Scientist: The target is CDP-alcohol phosphatidyltransferase from Alistipes, possibly just one domain of it: MYTTAYNQFAKEIAHYITYHCDGVNEGFEIFHDGYIAFVNYEAEYREVRGGDSYCGMWEMASELVSERTTVEAVWDEKGNEYPEIAEALQILLN

The starting binder is an 88-residue minibinder: DEEIKEFLRALYNVLKARSEIYQIEREEELSEEEEEEIEELEEELEEEIEELLEVFFSLDPEEQAEVIRLIYKYAGHHAEWLLRRMRQ

Here is the predicted structure of the unmutated complex.
């Protein structure tokens, strides 16, 4: 059961996604408590026509269609891999 | 292999420093003290990158090819800035 042991780690990853991922496909690394998580974030957006035309121009907006977060690896300073931590983070981020 | 482990430790230090800078920059408004802290961390990051490059160029060609594969495994394709530095 991984629901609490890595909560802060997962929160750091989610925060990065919320405030720093602005592309269709973004990979990034987060350090937490001696571990580095390599995470890939994929998002699909579609253009929608939004709002009223105020000056004769239509506003273009984006709507999130789908997103997927993948924890690709968790590793440490010695090069050890921790697939069990990667799995726990994956569960928390879904 | 000790040379590969040395490279991974240097890569770890670079990625750790980048994450520390990010953690401060995510604040909406930075104080003068926080701006100074970021400048210090950016200097540290450059030192870590220089150490990583020194280790990389100390490797033989077979080891160099291996660590490039490890970069893709642990730091993804989005580490292109690092790979560009390594080719200069």
């Amino acid at each position: 059961m991984y629901t609490t042991a890595y909560n802060q780690f997962a929160k750091e990853i989610a925060h990065y996604i919320t405030y720093h991922c602005d592309g269709v496909n973004e990979g990034f690394e987060i350090f937490h408590d001696g571990y580095i998580a390599f995470v890939n974030y994929e998002a699909e957006y579609r253009e929608v026509r939004g709002g009223d035309s105020y000056c004769g121009m239509w506003e273009m907006a984006s709507e999130l269609v789908s997103e997927r977060t993948t924890v690709e690896a968790v590793w440490d300073e010695k090069g050890n891999e921790y697939p069990e931590i990667a799995e726990a983070l994956q569960i928390l981020l879904n | 292999d000790e040379e590969i482990k040395e490279f991974l430790r240097a890569l770890y230090n670079v990625l750790k420093a980048r994450s520390e800078i990010y953690q401060i920059e995510r604040e909406e408004e930075l104080s003068e003290e926080e701006e100074e802290e970021i400048e210090e961390l950016e200097e540290e990051l450059e030192e870590e990158i220089e150490e990583l490059l020194e280790v990389f160029f100390s490797l033989d060609p077979e080891e160099q090819a291996e660590v490039i594969r490890l970069i893709y495994k642990y730091a993804g394709h989005h580490a292109e800035w690092l790979l560009r530095r390594m080719r200069q």

Where do they meet?

Colleague: Mainly on target strands bearing the hydrophobic F31, I36 and W75. Nearby lie the target's E77 loop, its acidic E81, and a helix carrying H15, Y16 and H20. The binder's first helix supplies most contacts, helped by its third and fourth. All structures and binding effects here are computed rather than measured.

Scientist: With that binder as the baseline, what does L11E/H78N do?

Colleague: It is predicted to be severely damaging. Binder L11, in the first helix, rests against target W75, while H78, in the fourth, touches target E26 and hydrogen-bonds to the G27 backbone. The mutant has no reliable binding arrangement. Putting a charge against an aromatic surface may be costly, but either edit could be responsible.

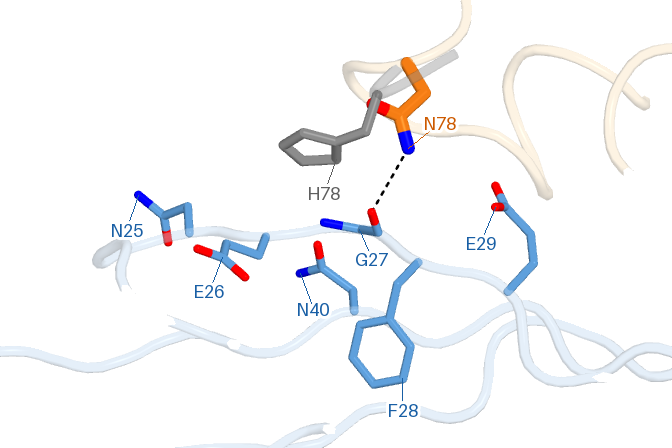
Binder edit H78N near target E26, G27 and E29, with the old side chain gray, the new one orange and target residues blue. Dashes in these pictures mark polar contacts in a single prediction; some don't hold up in repeat predictions, and the text doesn't count them.

Scientist: What about L11F/Y12L/L15K/Q23Y, all in the first helix?

Colleague: Affinity is expected to fall sharply. Binder Y12 spans target F31, I36 and W75 through E77, and hydrogen-bonds to the G34 backbone. Binder L15 covers target E29, I36 and W75, whereas binder Q23 is peripheral. The mutant cannot be placed with confidence. Losing the tyrosine and bringing lysine into a largely hydrophobic patch are both plausible causes.

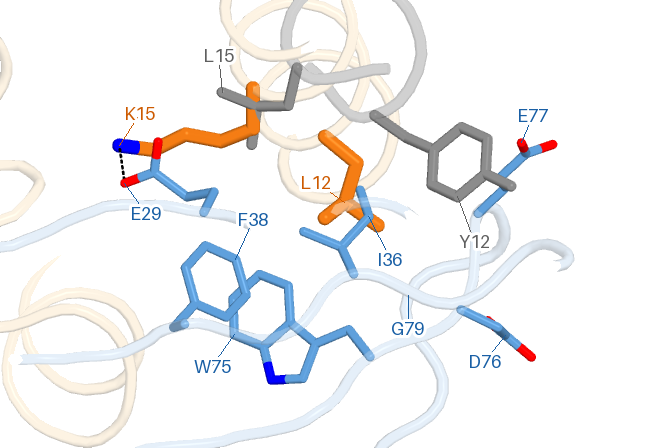
Binder edits Y12L/L15K beside target E29, I36, W75 and E77.

Scientist: And Y12D/K16H/Y74V/A75P?

Colleague: The modelled interface deteriorates greatly, leaving no dependable pose. Besides Y12, this replaces binder K16, which lies against target F31, and third-helix Y74, which touches target W75 and hydrogen-bonds to E81. Aspartate might be repelled by the target's D76 and E77, and proline could distort the binder's third helix.

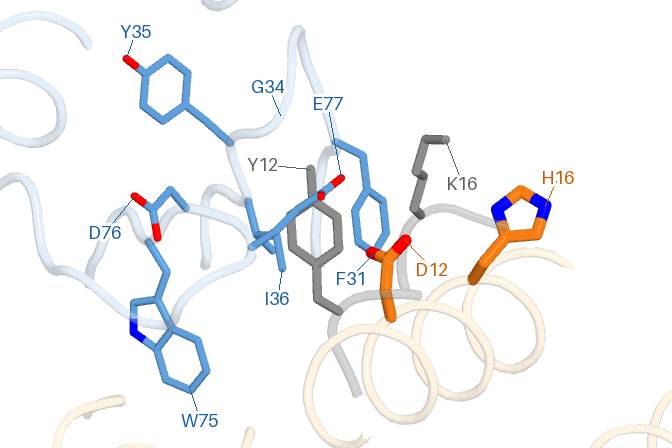
Binder edits Y12D/K16H with target F31, I36, D76 and E77.

Scientist: How does Y72S/Y74M fare in the third helix?

Colleague: It is predicted to destabilize the complex severely, and its placement is uncertain. Binder Y72 only grazes target F38, so suspicion falls on position 74, where methionine cannot donate tyrosine's hydrogen bond to target E81. Shrinking Y72 could also affect the binder's own packing.

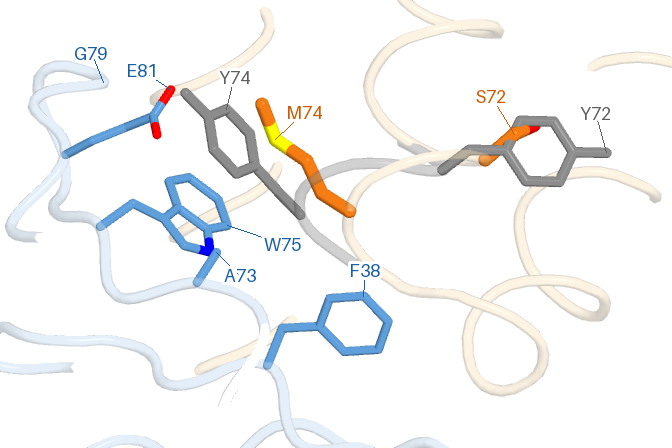
Binder edits Y72S/Y74M laid onto the baseline pose, near target F38, W75 and E81.

Scientist: What happens with R26F/H78S?

Colleague: This pair is expected to enhance affinity. Binder R26, in the first helix, reaches only target H15, but phenylalanine nestles among H15, Y16, Y19 and H20, a ring-rich patch that should suit it. Binder S78 stays against target G27, exchanging histidine's backbone hydrogen bond for one to target E29. Either edit may contribute, and both enter the baseline.

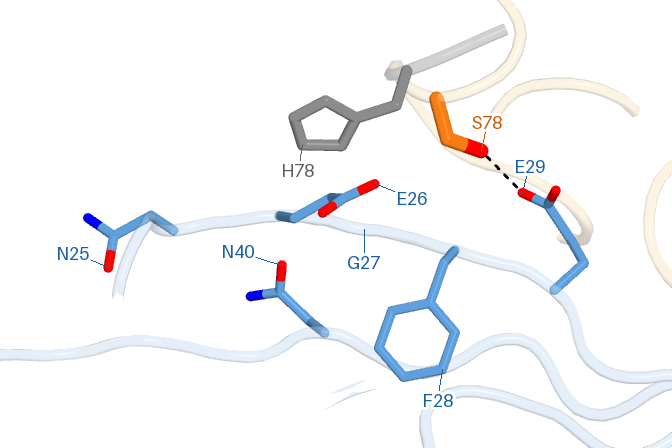
Binder edit H78S beside target E26, G27 and E29.

Scientist: What does S19K/Y74I do from there?

Colleague: It is predicted to be highly damaging, with no convincing docked position. Binder S19, in the first helix, fits against target I30 and F31 and hydrogen-bonds to the F31 backbone. Lysine may be too long for that spot, and isoleucine at binder position 74 has no hydroxyl to offer target E81.

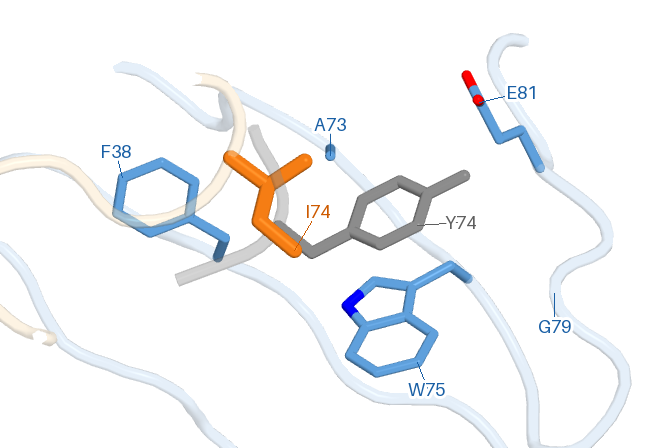
Binder edit Y74I overlaid on the baseline pose, with target F38, W75 and E81.

Scientist: And Y74L/H77N?

Colleague: Here the modelled interface deteriorates drastically, and no trustworthy pose emerges. Binder H77, in the fourth helix, has no consistent target partner. That points toward the loss of Y74's bond to target E81, although the pair does not isolate it.

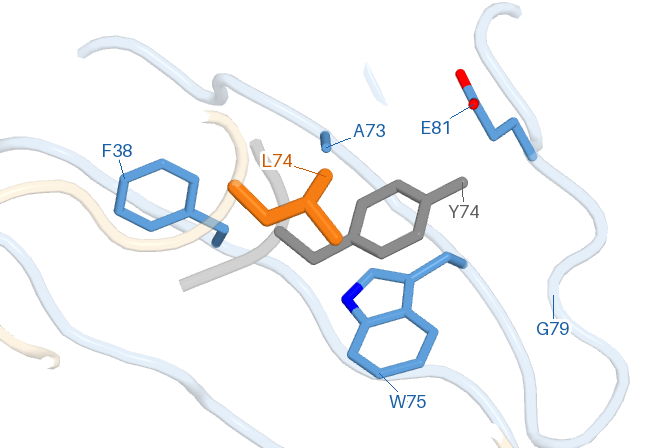
Binder edit Y74L laid onto the baseline pose, near target F38, W75 and E81.

Scientist: How about Y12M/K16R/S19A/Y74A?

Colleague: These edits are expected to reduce affinity greatly. Both interface tyrosines go, and binder positions 12, 16 and 19, all touching target F31, change at once. The new contacts cannot be read reliably, but losing so much aromatic surface is a likely cost.

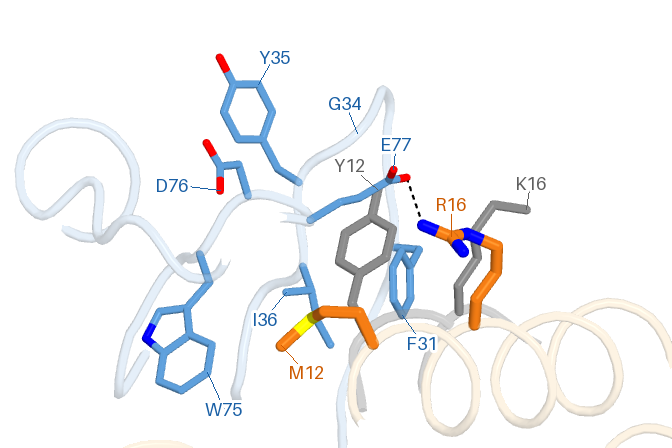
Binder edits Y12M/K16R among target F31, G34, I36 and W75.

Scientist: What about K5Q/L8K, early in the first helix?

Colleague: The pair is predicted to be damaging. Binder K5 has no regular partner, and glutamine merely brushes target K78. Binder K8, like the leucine it replaces, only skims target W75 and G79. Meanwhile binder S78 loses its packing against target G27, apparently with little to compensate. The baseline stays as it is.

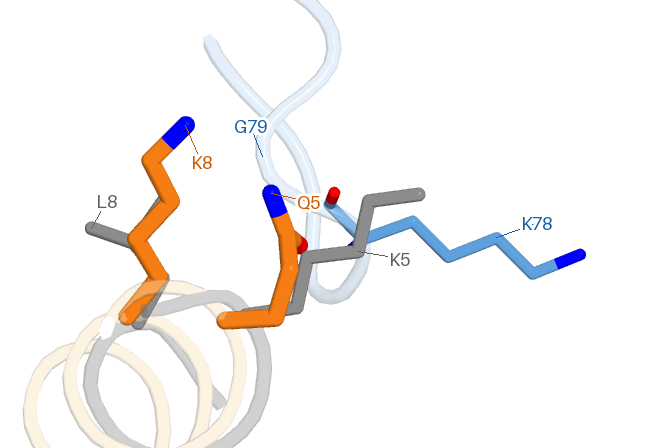
Binder edits K5Q/L8K near target K78 and G79.

Scientist: And K5Q/L8K/Y22Q/Y74L?

Colleague: This mutant is predicted to stabilize the complex and becomes the baseline. The pose shifts. Binder Q5 now hydrogen-bonds to target N80 and the K78 backbone, while binder K8 bonds to the target's G79 backbone and forms a salt bridge with E81. Binder L74 settles against target F38 and W75, with binder L15 also reaching F38 and binder L70 reaching W75. In exchange, binder position 22 leaves target Y16, R9 loses its salt bridge to target E77, and Y12 slips off target G34 and W75.

Both K5Q/L8K and Y74L appear in earlier unfavorable mutants, so context seems to matter. Perhaps lysine takes over target E81 from the tyrosine while the smaller leucine permits the shift. Y22Q may also play a part.

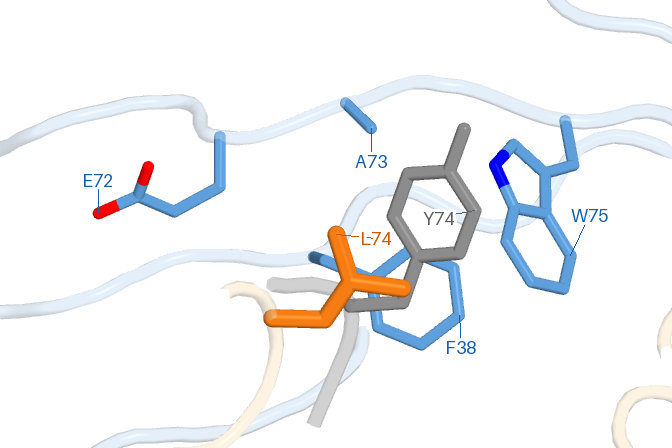
Binder edit Y74L, with the old binder laid onto the new pose, beside target F38, E72 and W75.

Scientist: What does L70F/S78L do?

Colleague: Expected affinity drops steeply. Binder F70, in the third helix, still touches target W75, but binder L74 no longer does, suggesting crowding. Binder L78 loses serine's hydrogen bond to the target's G27 backbone and makes only glancing contacts. The bond from binder K8 to target G79 disappears too.

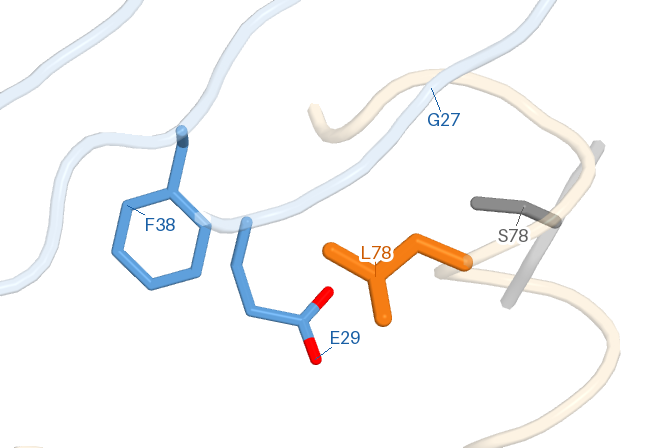
Binder edit S78L with target G27, E29 and F38.

Scientist: How does Q5L/L11E/Y12I/H77F compare?

Colleague: The modelled interface deteriorates. Binder L5 lacks glutamine's hydrogen bonds to the target loop, I12 no longer reaches target F31 or I36, and F77 drops the bond histidine makes to the target's N25 backbone in this pose. Binder E11 still rests on target W75. A salt bridge appears between binder K16 and target E77, but the one from binder K8 to target E81 goes. The losses seem to outweigh that gain.

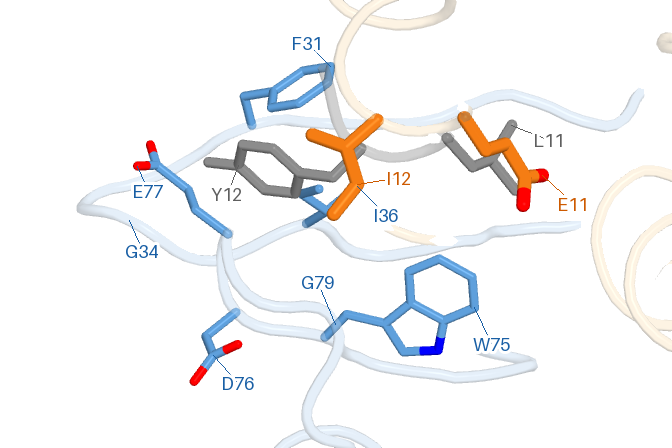
Binder edits L11E/Y12I near target F31, I36, W75 and E77.

Scientist: And F26H/L70Y?

Colleague: It is predicted to destabilize the complex. Binder H26 keeps target H20 but loses Y16, perhaps because histidine is smaller and more polar than phenylalanine. Binder Y70 stays against target W75 and adds hydrogen bonds to it and E81. Extra hydrogen bonds, then, do not guarantee a better prediction.

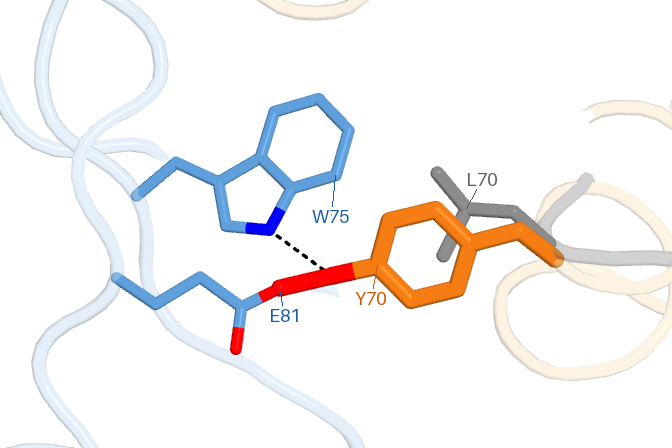
Binder edit L70Y beside target W75 and E81.

Scientist: What comes of Y12N/L15W?

Colleague: A large reduction in affinity is expected. Binder N12 hydrogen-bonds to the target backbone at D76 and E77 but gives up F31. Binder W15 bonds to target E29 but loses leucine's contact with I36, and binder K8 loses its salt bridge. Polar bonds may be a poor substitute for covering these hydrophobic strand residues.

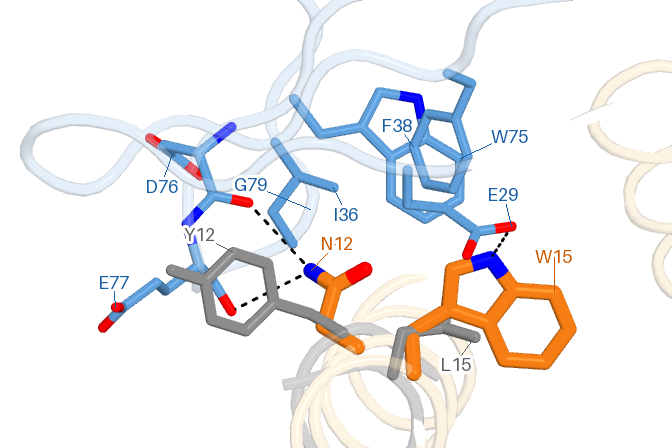
Binder edits Y12N/L15W with target E29, I36, D76 and E77.

Scientist: What about K8E/L74M?

Colleague: It is predicted to be very damaging, and no clear binding mode remains. Glutamate reverses the charge that pairs with target E81, so repulsion is plausible. Flexible methionine might also fit target F38 and W75 less well than leucine, but the effects cannot be separated.

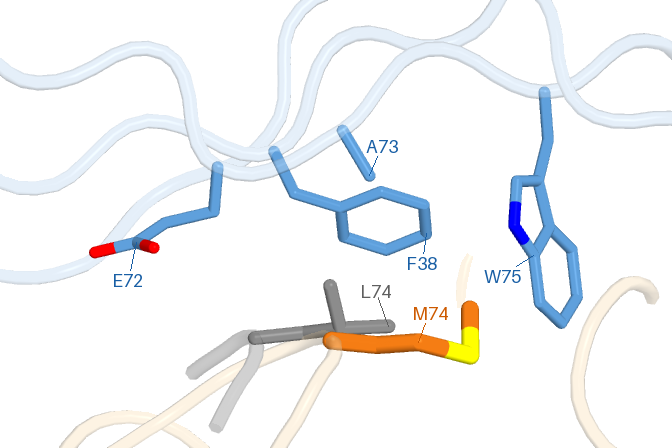
Binder edit L74M near target F38, E72 and W75.

Scientist: And R9E/L74P?

Colleague: The modelled interface deteriorates sharply. Binder E9 touches target K78, as arginine does. Binder P74 retains target F38 but loses W75, and proline probably disturbs the third helix. Nearby, binder A75 meets target F38, and binder S78 switches its hydrogen bond from target G27 to E29.

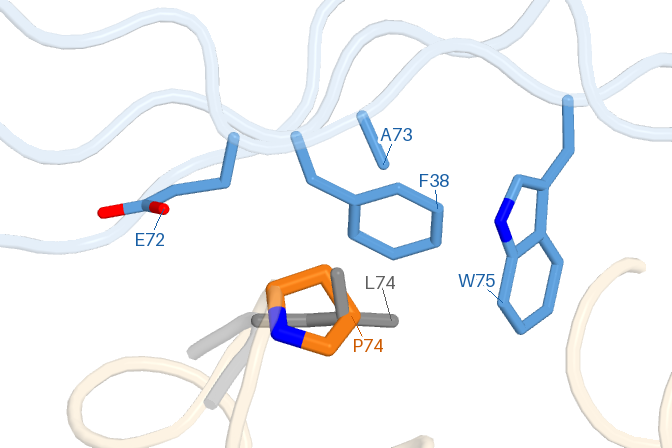
Binder edit L74P beside target F38, A73 and W75.

Scientist: How does Q5L/K8L/R9Y/L70V fare?

Colleague: It is predicted to destabilize the complex greatly, leaving the binder's position unresolved. Binder Q5, K8 and R9 face the target's loop around K78 and G79, where leucine side chains can supply neither hydrogen bonds nor a salt bridge. Valine may also be too short to keep binder L70's contact with target W75.

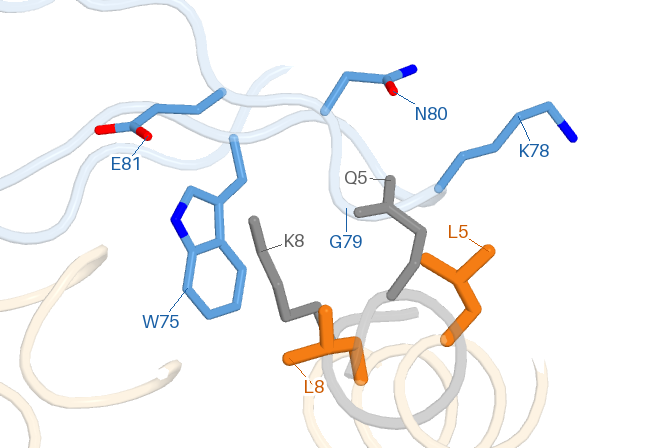
Binder edits Q5L/K8L with target K78, G79, N80 and E81.

Scientist: What does D1S/A75M do?

Colleague: It is predicted to be advantageous, and both edits are kept. Binder A75 only brushes target G27 and E29, whereas methionine extends from the third helix onto target F38. Binder Q5 also gains a bond to the target's G79 backbone. Binder position 1, in a loop, has no lasting contact either way, so the added hydrophobic packing is the likelier explanation, though it is not isolated.

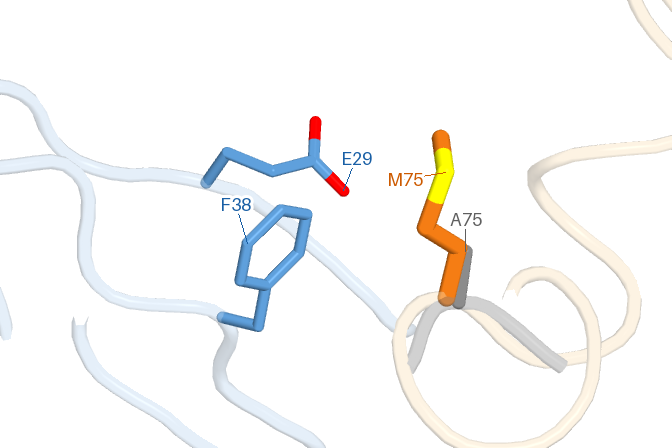
Binder edit A75M near target E29 and F38.

Scientist: Which design is best overall?

Colleague: That last mutant, carrying D1S/K5Q/L8K/Y22Q/R26F/Y74L/A75M/H78S. Its interface is confidently modelled, and its predicted binding is far better than the starting binder's. Its sequence is: SEEIQEFKRALYNVLKARSEIQQIEFEEELSEEEEEEIEELEEELEEEIEELLEVFFSLDPEEQAEVIRLIYKLMGHSAEWLLRRMRQ

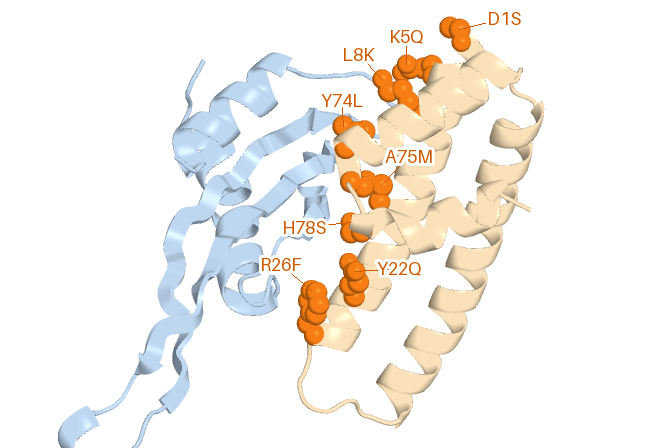
The final complex, with the target pale blue, the binder pale orange and side chains that differ from the start as orange spheres.

Scientist: So what does this target want from a binder?

Colleague: The predictions favor hydrophobic cover over the target's strands. Binder L11, L70 and L74 surround target W75, while binder L15, L74 and M75 meet target F38. Binder Y12 spans target F31, I36 and the acidic loop, and in the final model again hydrogen-bonds to target G34. Binder K16 and the small S19 also lie against target F31.

At the edges, they favor a nonpolar ring at binder position 26 against target Y16 and H20, a small polar residue at binder position 78 beside target G27, and binder Q5 and K8 bonding to the target's G79 loop. That last pair appears to help only alongside Y22Q/Y74L, and K8's salt bridge is not among the final contacts, so it may be dispensable.

The predictions disfavor mutants that replace binder Y12, put proline in the third helix, place acids at positions 8 or 11, bring charge or bulk to 15 or 19, or add rings at 70. Because these edits all come in combinations, each warning is an inference. Overall, the models favor keeping the hydrophobic center covered, with hydrogen bonds around its rim.